The target was an orphan protein, with this sequence: MRLSRFLATHFYHSEELCHALAIDEDTLGDWQQNGLFPKPSYCIKNQLSCSSYSGLYECEEYDDYYPRGCVNWGQGLAKQKIESSSHAFNYFAQQYTASLTKLAQQGFEFNEELFGCELEEHLQQVWQQFLCSKYGVLTQNGLIDEMAAVDIGRLIVDDITELRTKANLTQDERIKLHPALKLLNRALSHGADHEKQQTLRTRYIDALVLKYDLSVK

The starting design was a 63-residue minibinder: MKSKYERAIEFLLRLIRSALKRLDDARNSDDGDPEQADFLISLIFSALDRAIEVIEEEEEEEQ

Predicted starting complex, target first:
Amino acid sequence: MRLSRFLATHFYHSEELCHALAIDEDTLGDWQQNGLFPKPSYCIKNQLSCSSYSGLYECEEYDDYYPRGCVNWGQGLAKQKIESSSHAFNYFAQQYTASLTKLAQQGFEFNEELFGCELEEHLQQVWQQFLCSKYGVLTQNGLIDEMAAVDIGRLIVDDITELRTKANLTQDERIKLHPALKLLNRALSHGADHEKQQTLRTRYIDALVLKYDLSVK
Amino acid sequence: MKSKYERAIEFLLRLIRSALKRLDDARNSDDGDPEQADFLISLIFSALDRAIEVIEEEEEEEQ
Repeated sequence: MRLSRFLATHFYHSEELCHALAIDEDTLGDWQQNGLFPKPSYCIKNQLSCSSYSGLYECEEYDDYYPRGCVNWGQGLAKQKIESSSHAFNYFAQQYTASLTKLAQQGFEFNEELFGCELEEHLQQVWQQFLCSKYGVLTQNGLIDEMAAVDIGRLIVDDITELRTKANLTQDERIKLHPALKLLNRALSHGADHEKQQTLRTRYIDALVLKYDLSVK
Repeated sequence: MKSKYERAIEFLLRLIRSALKRLDDARNSDDGDPEQADFLISLIFSALDRAIEVIEEEEEEEQ
């Protein structure tokens, strides 16, 4: 899939995002400046060459793209009347921990040992990754539930496989690994064509399915 | 063995305990951060509210 089609299919450019949120671009800029809203996931510079009866015309156009879940986030900012970065972080953390609760209900086990740090520190790291738009590239839609799923799924895989270095897995480890891979499969972006060999999907799903022979059997 | 409701409650209780421990450590330290304390208190209340919701969901499913 061409990059332009991938972006048009899975993302909003800034004008579409602002329309969906019923805000202007100045408001979006203010949110970003104040640490309330993530940076774009993709910044595109288009170099166009147009040939017509009028001759050759060349120009540059710039577009910023955001995951569709940025609408959900922006709607939350407006509804909760969030105006400070600390309030935004508290709101984000509440939603992220609600997502973790859902994962616990599904049977996924995790604790501070899995995170490698205290939960508050993990939440701060996730917040910064959200603002810098890592999750806008990594997740299917940029939703907080997907961010939690990617984090937990990746951490479980890394724990079972010792950072994907284990040569062999026991049957019990294979049984525990399979749900984590399914979780990642649901939450991870497929990526643009130029990204596909470097994606988390390739490294954490495709490579491990092959390495450990994790087909349907 | 454990129901999905028990798993959710266990996670939320561990979250609350962790936040309380951080508050206790901050009280016993000279470098208290009011924003951190406000965040931890907010997180505790949010986790308690979620736990109540989980209990209510369990009761609704049983009916």

All structures and changes in binding described here were predicted by computer, not measured.

The R22K/R50M mutant was predicted to bind the target better than the starting design, and it became the template for further mutations. In the binder's first helix, R22 had formed salt bridges with target E118 and E120, and lysine kept only the one to E118. In the second helix, R50 had lain against target A98 and T101, whereas methionine lay against T97 and A98. An uncharged side chain plausibly suited the methyl groups of that patch, although the two mutations were not tested separately.

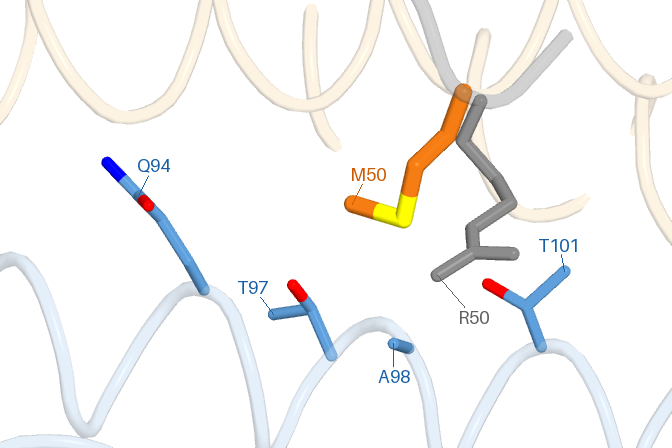
R50M near target Q94, T97, A98 and T101, with the old side chain in gray, the new one in orange and target residues in blue. Each close-up shows one of several predicted models, with close polar atoms joined by dashes; the description keeps to bonds found in a majority of the models.

The combination A8V/S46E/E57D fell far below the template in predicted binding. Binder A8 had rested against target Q105 and S46 against Q94, while E57 had only grazed Q105. The mutant could not be placed reliably on the target, so its contacts were unknown. A branched side chain at position 8 or a new charge at 46 may have disturbed a close fit.

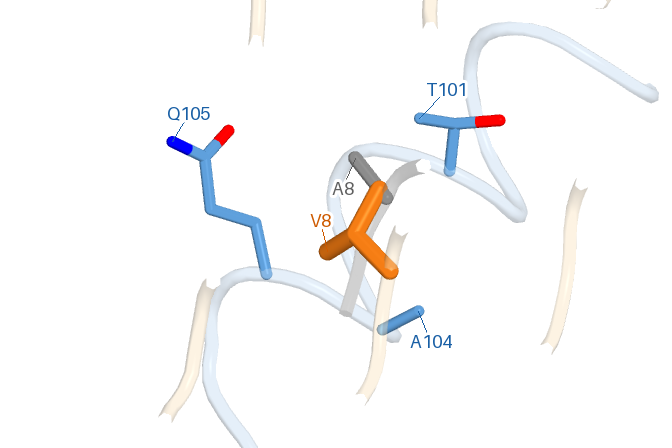
A8V with target T101, A104 and Q105.

In the model, R14E/A19N/E60K appeared to leave the binder much worse at binding. None of the three original residues had held a lasting contact with the target, and afterward only N19 brushed target E120. The contacts did not explain the loss.

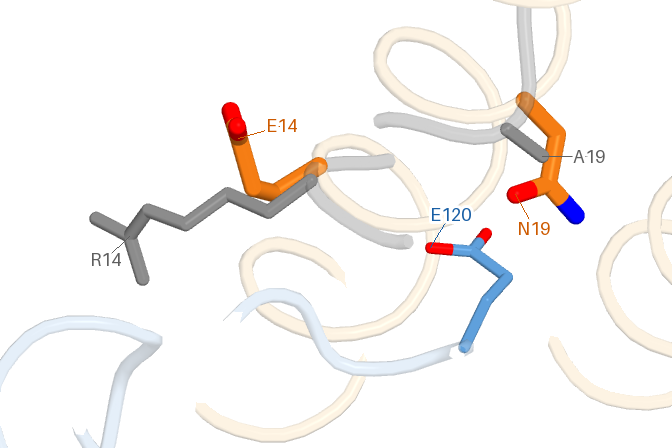
A19N and R14E with target E120.

The single mutation A8E greatly reduced predicted binding. Alanine had fitted against target Q105, but with glutamate no dependable complex emerged. The first helix probably approached the target too closely here for a longer, charged side chain. Crowding would also fit the earlier mutant containing A8V.

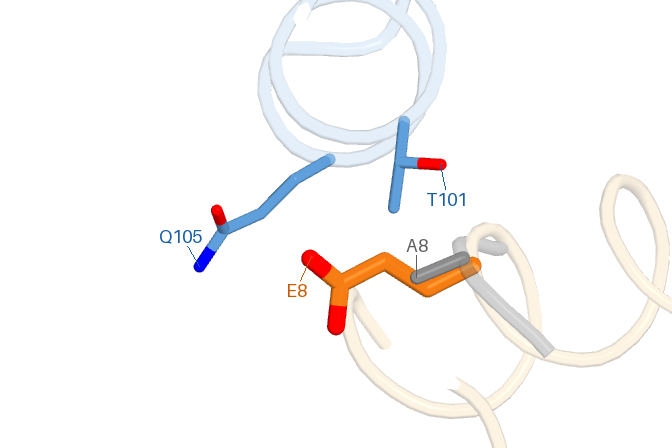
A8E with target T101 and Q105.

The L15K/L43H mutant was dropped, as it was predicted to bind far more weakly. Binder L15 had packed against target T97 and L119, and L43, on the second helix, had lightly touched T97 and L123. The mutant had no well-defined binding position. Burying a charged or polar group costs its interactions with water, so either mutation could have been unfavorable on this largely nonpolar surface.

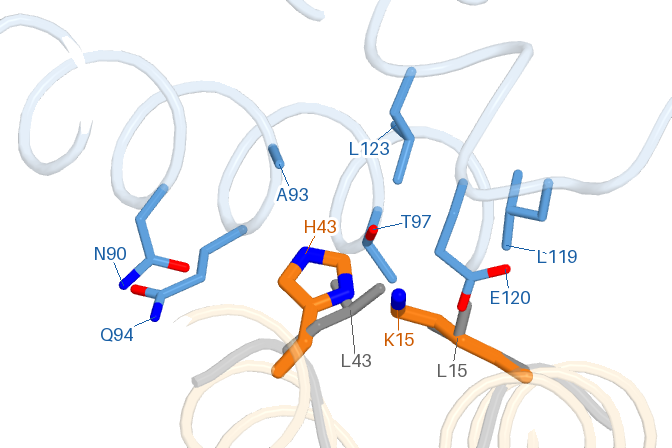
L15K and L43H with target N90, A93, Q94, T97, L119, E120 and L123.

K22N roughly matched the template in predicted binding and was not retained. The binder's salt bridge to target E118 gave way to hydrogen bonds from asparagine to both E118 and E120. These glutamates evidently accepted a neutral hydrogen-bond donor about as well as a positive charge.

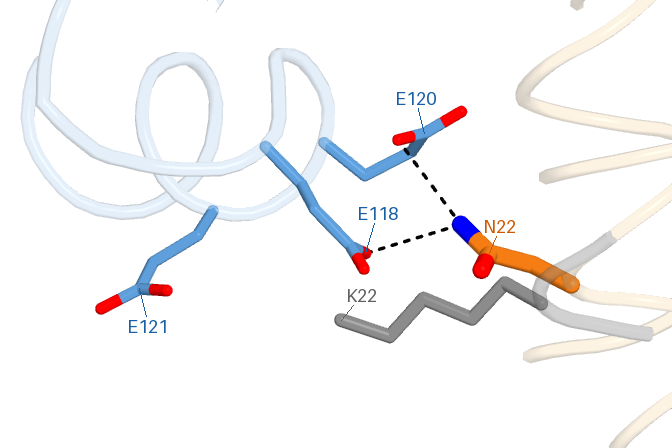
K22N with target E118, E120 and E121.

A19Q appeared to leave the modelled binder no better or worse at binding. Alanine had made no persistent contact, and glutamine just reached target L119, while binder F11 picked up a contact with target A104. Position 19 seemed to lie at the margin of the interface, and the template kept its alanine.

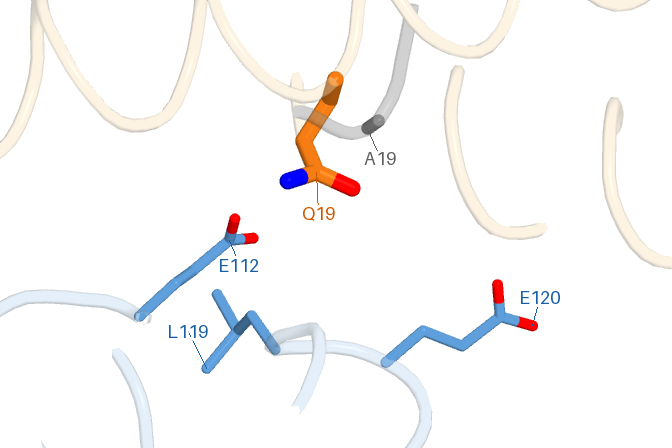
A19Q with target E112, L119 and E120.

S42H did essentially nothing to predicted binding. On the binder's second helix, serine had formed a hydrogen bond with target Q94, whereas histidine leaned against target N90. One modest contact apparently replaced another, and the template stayed as it was.

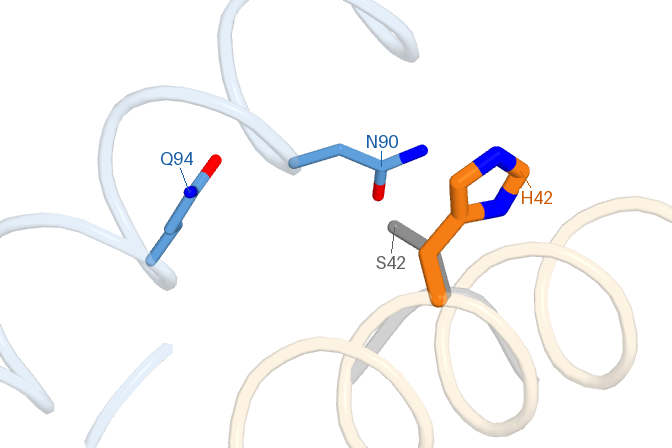
S42H with target N90 and Q94.

R14E on its own was kept, since it was predicted to bind better than the template. Arginine at this first-helix position had found no stable partner, but glutamate lay against target F115. Binder F11, L15 and S18 also gained contacts with F115, while M50 lost its contact with target T97. The benefit probably came from several side chains gathering around the aromatic ring, as no new salt bridge appeared. The result also suggested that the earlier loss with R14E/A19N/E60K involved A19N, E60K or the combination.

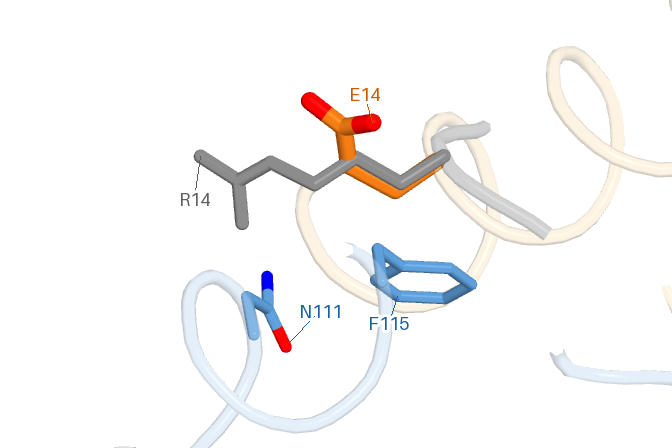
R14E with target N111 and F115.

L12M/L15K/K22R underperformed the new template by a wide margin in the prediction. Binder L12 had contacted target T101, L15 had sat among T97, F115 and L119, and K22 had paired with E118. No reliable arrangement was found for the mutant. Arginine had already been accommodated at position 22 in the starting design, whereas L15K had now appeared in two severe losses. A charge among nonpolar groups was thus the likeliest cause, though L12M could not be excluded.

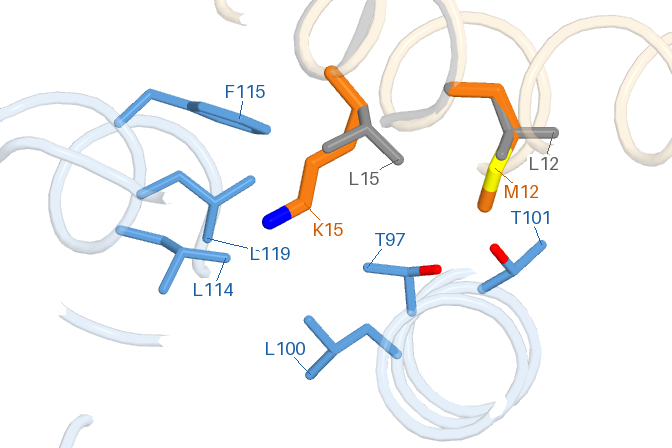
L15K and L12M, laid onto the template's pose, with target T97, L100, T101, L114, F115 and L119.

In the model, E35L appeared to weaken binding. Both glutamate and leucine at this second-helix position made only glancing contact with target S86, so the contacts offered no explanation. The template retained E35.

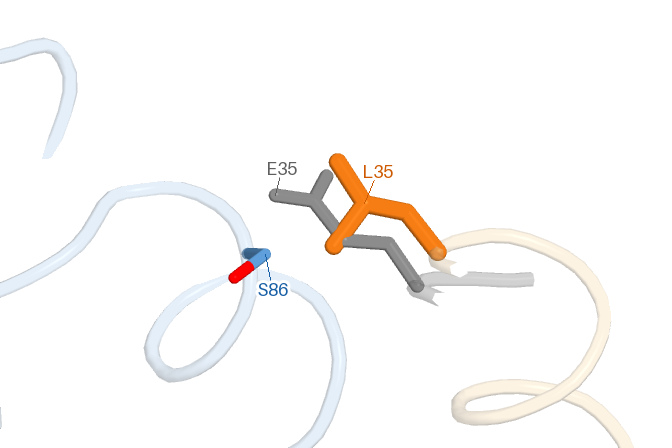
E35L with target S86.

E10Y reduced predicted binding. Glutamate had brushed target N111, and tyrosine made no sustained contact. Elsewhere, binder F11 gained target T97 and L119, and S18 formed a hydrogen bond with target E112, but binder F11, E14 and L15 all lost F115. The new contacts apparently did not make up for the loosened packing around that ring.

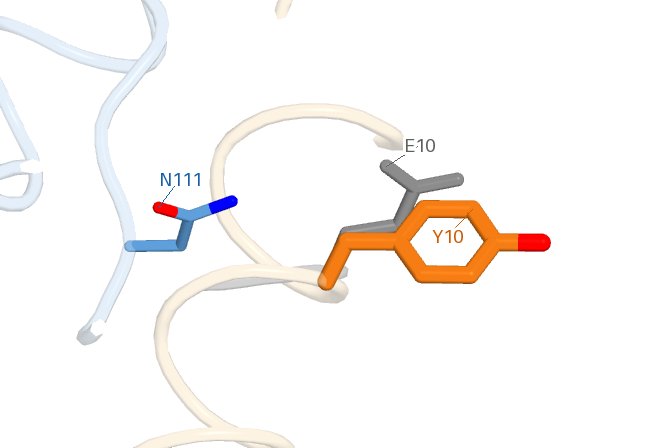
E10Y with target N111.

The F39N mutant was predicted to bind less well and was discarded. From the second helix, phenylalanine had spanned target F89, N90, A93 and E120. Asparagine still touched F89 and N90 and formed hydrogen bonds with S86 and N90, but it reached neither A93 nor E120. The first helix also changed partners: binder F11 and E14 lost target F115, and L12 lost T101, while F11 gained T97 and L119 and E14 bonded to the backbone of E112. A small polar group seemed a poor substitute for the broad ring, even with added hydrogen bonds.

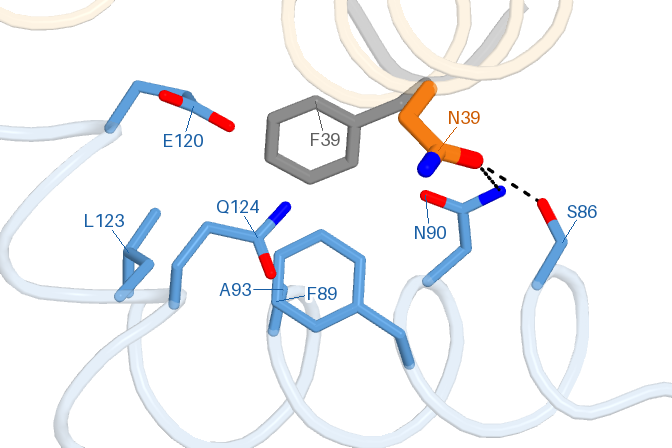
F39N with target S86, F89, N90, A93, E120, L123 and Q124.

E35R stood far below the template in predicted binding. The faint contact with target S86 disappeared, and binder F11, E14 and L15 again lost target F115, although S18, K22 and M50 gained contacts with target E112, E120 and T97, respectively. Both replacements of E35 had removed a negative charge, which may have mattered for the binder's own structure or its orientation. Its slight direct contact could not account for either loss.

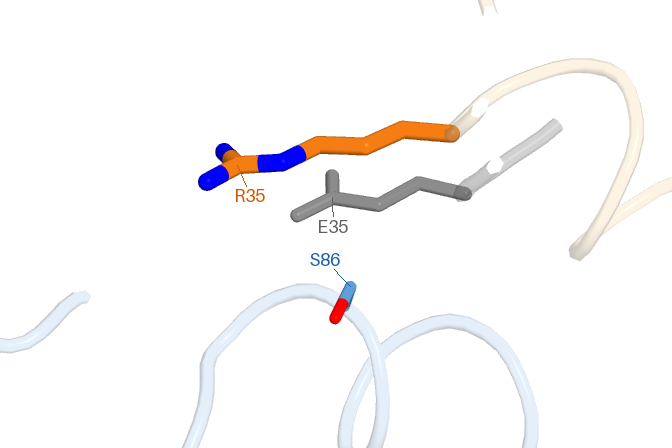
E35R with target S86.

A8L/L12A/V54A appeared to leave the binder far worse at binding in the model. Binder A8 and L12 had met target Q105 and T101, and V54 had only skimmed Q105. The mutant's position on the target was too uncertain to assign contacts. Leucine may have crowded position 8, in keeping with the other larger residues tried there, while alanine at 12 may have left a gap over T101.

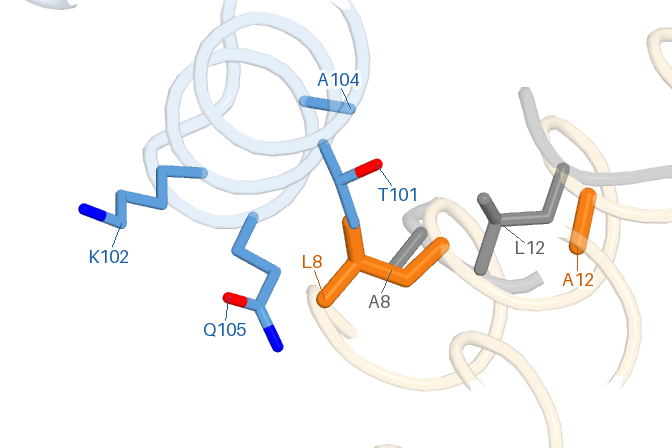
A8L and L12A, laid onto the template's pose, with target T101, K102, A104 and Q105.

L15V/S18Y/D30E improved predicted binding, and this mutant became the template. Binder S18 had touched only target F115. Tyrosine extended across F115, E118, L119 and E120, and formed hydrogen bonds with E118 and the backbone of E120. The smaller V15 gave up target T97 but kept F115 and L119, and loop position 30 had no regular target contact before or after. Binder K22 also regained its salt bridge to target E120, F39 reached L123, and M50 returned to T97. Tyrosine, which combines a nonpolar ring with a hydroxyl group, was the most plausible source of the gain, but no mutant isolated it.

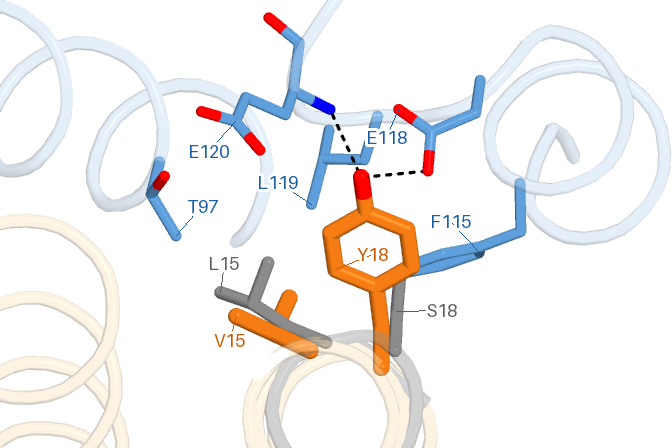
S18Y and L15V with target T97, F115, E118, L119 and E120.

The L43M mutant was dropped, with far weaker predicted binding. Leucine had packed against target T97, and with methionine no credible complex was obtained. Because both side chains are nonpolar, the loss suggested that this position required leucine's branched shape, which would also fit the earlier mutant containing L43H.

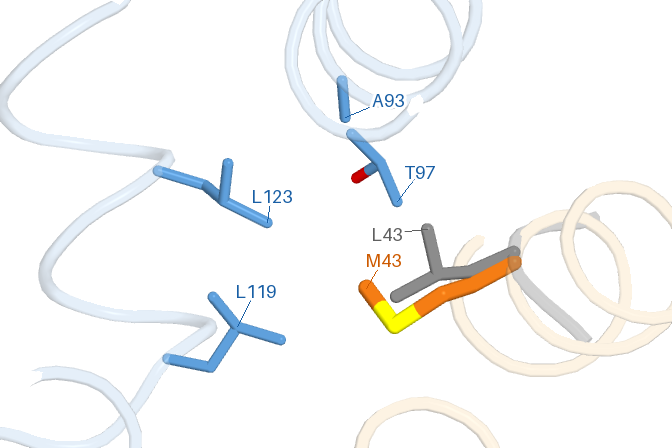
L43M, laid onto the template's pose, with target A93, T97, L119 and L123.

The best design overall carried R14E, L15V, S18Y, R22K, D30E and R50M. It had a confidently modelled interface and was predicted to bind far better than the starting design.

Its sequence was: MKSKYERAIEFLLEVIRYALKKLDDARNSEDGDPEQADFLISLIFSALDMAIEVIEEEEEEEQ

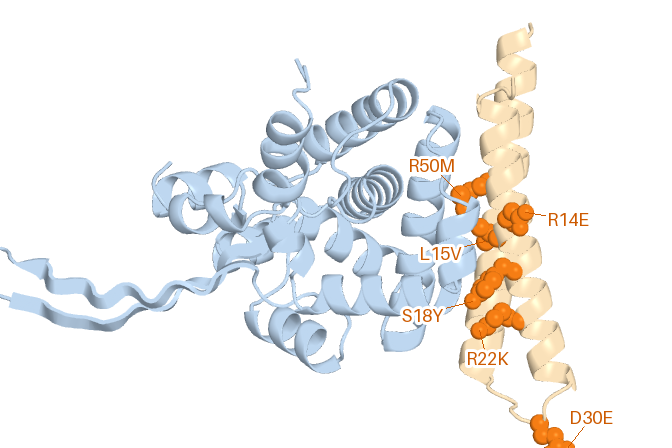
The final complex, with the target in pale blue, the binder in pale orange and side chains that differ from the start as orange spheres.

Against this target, the predictions favored a nonpolar center with polar contacts at its edges. On the binder's first helix, an aromatic F11 covered target T97, L100, T101, F110, L114 and F115, with L12 against T101 and a nonpolar residue at 15 against F115 and L119. E14 and Y18 completed the packing around F115. At the edges, binder R7 bonded to the backbone of target A104 and Q105, while Y18, Q36 and a hydrogen-bond donor at 22 engaged the acidic pair E118 and E120. On the second helix, the favored residues were a broad ring at 39, leucine at 43 and, less certainly, methionine at 50.

The predictions disfavored side chains larger than alanine at binder position 8, a small polar residue at 39 and even a conservative change at 43. Lysine at 15 was also suspect, though it was never tested alone. Glutamates were preferred at 10 and 35 despite their limited contacts, and mutants that loosened the packing around target F115 were predicted to bind worse even when they gained hydrogen bonds elsewhere.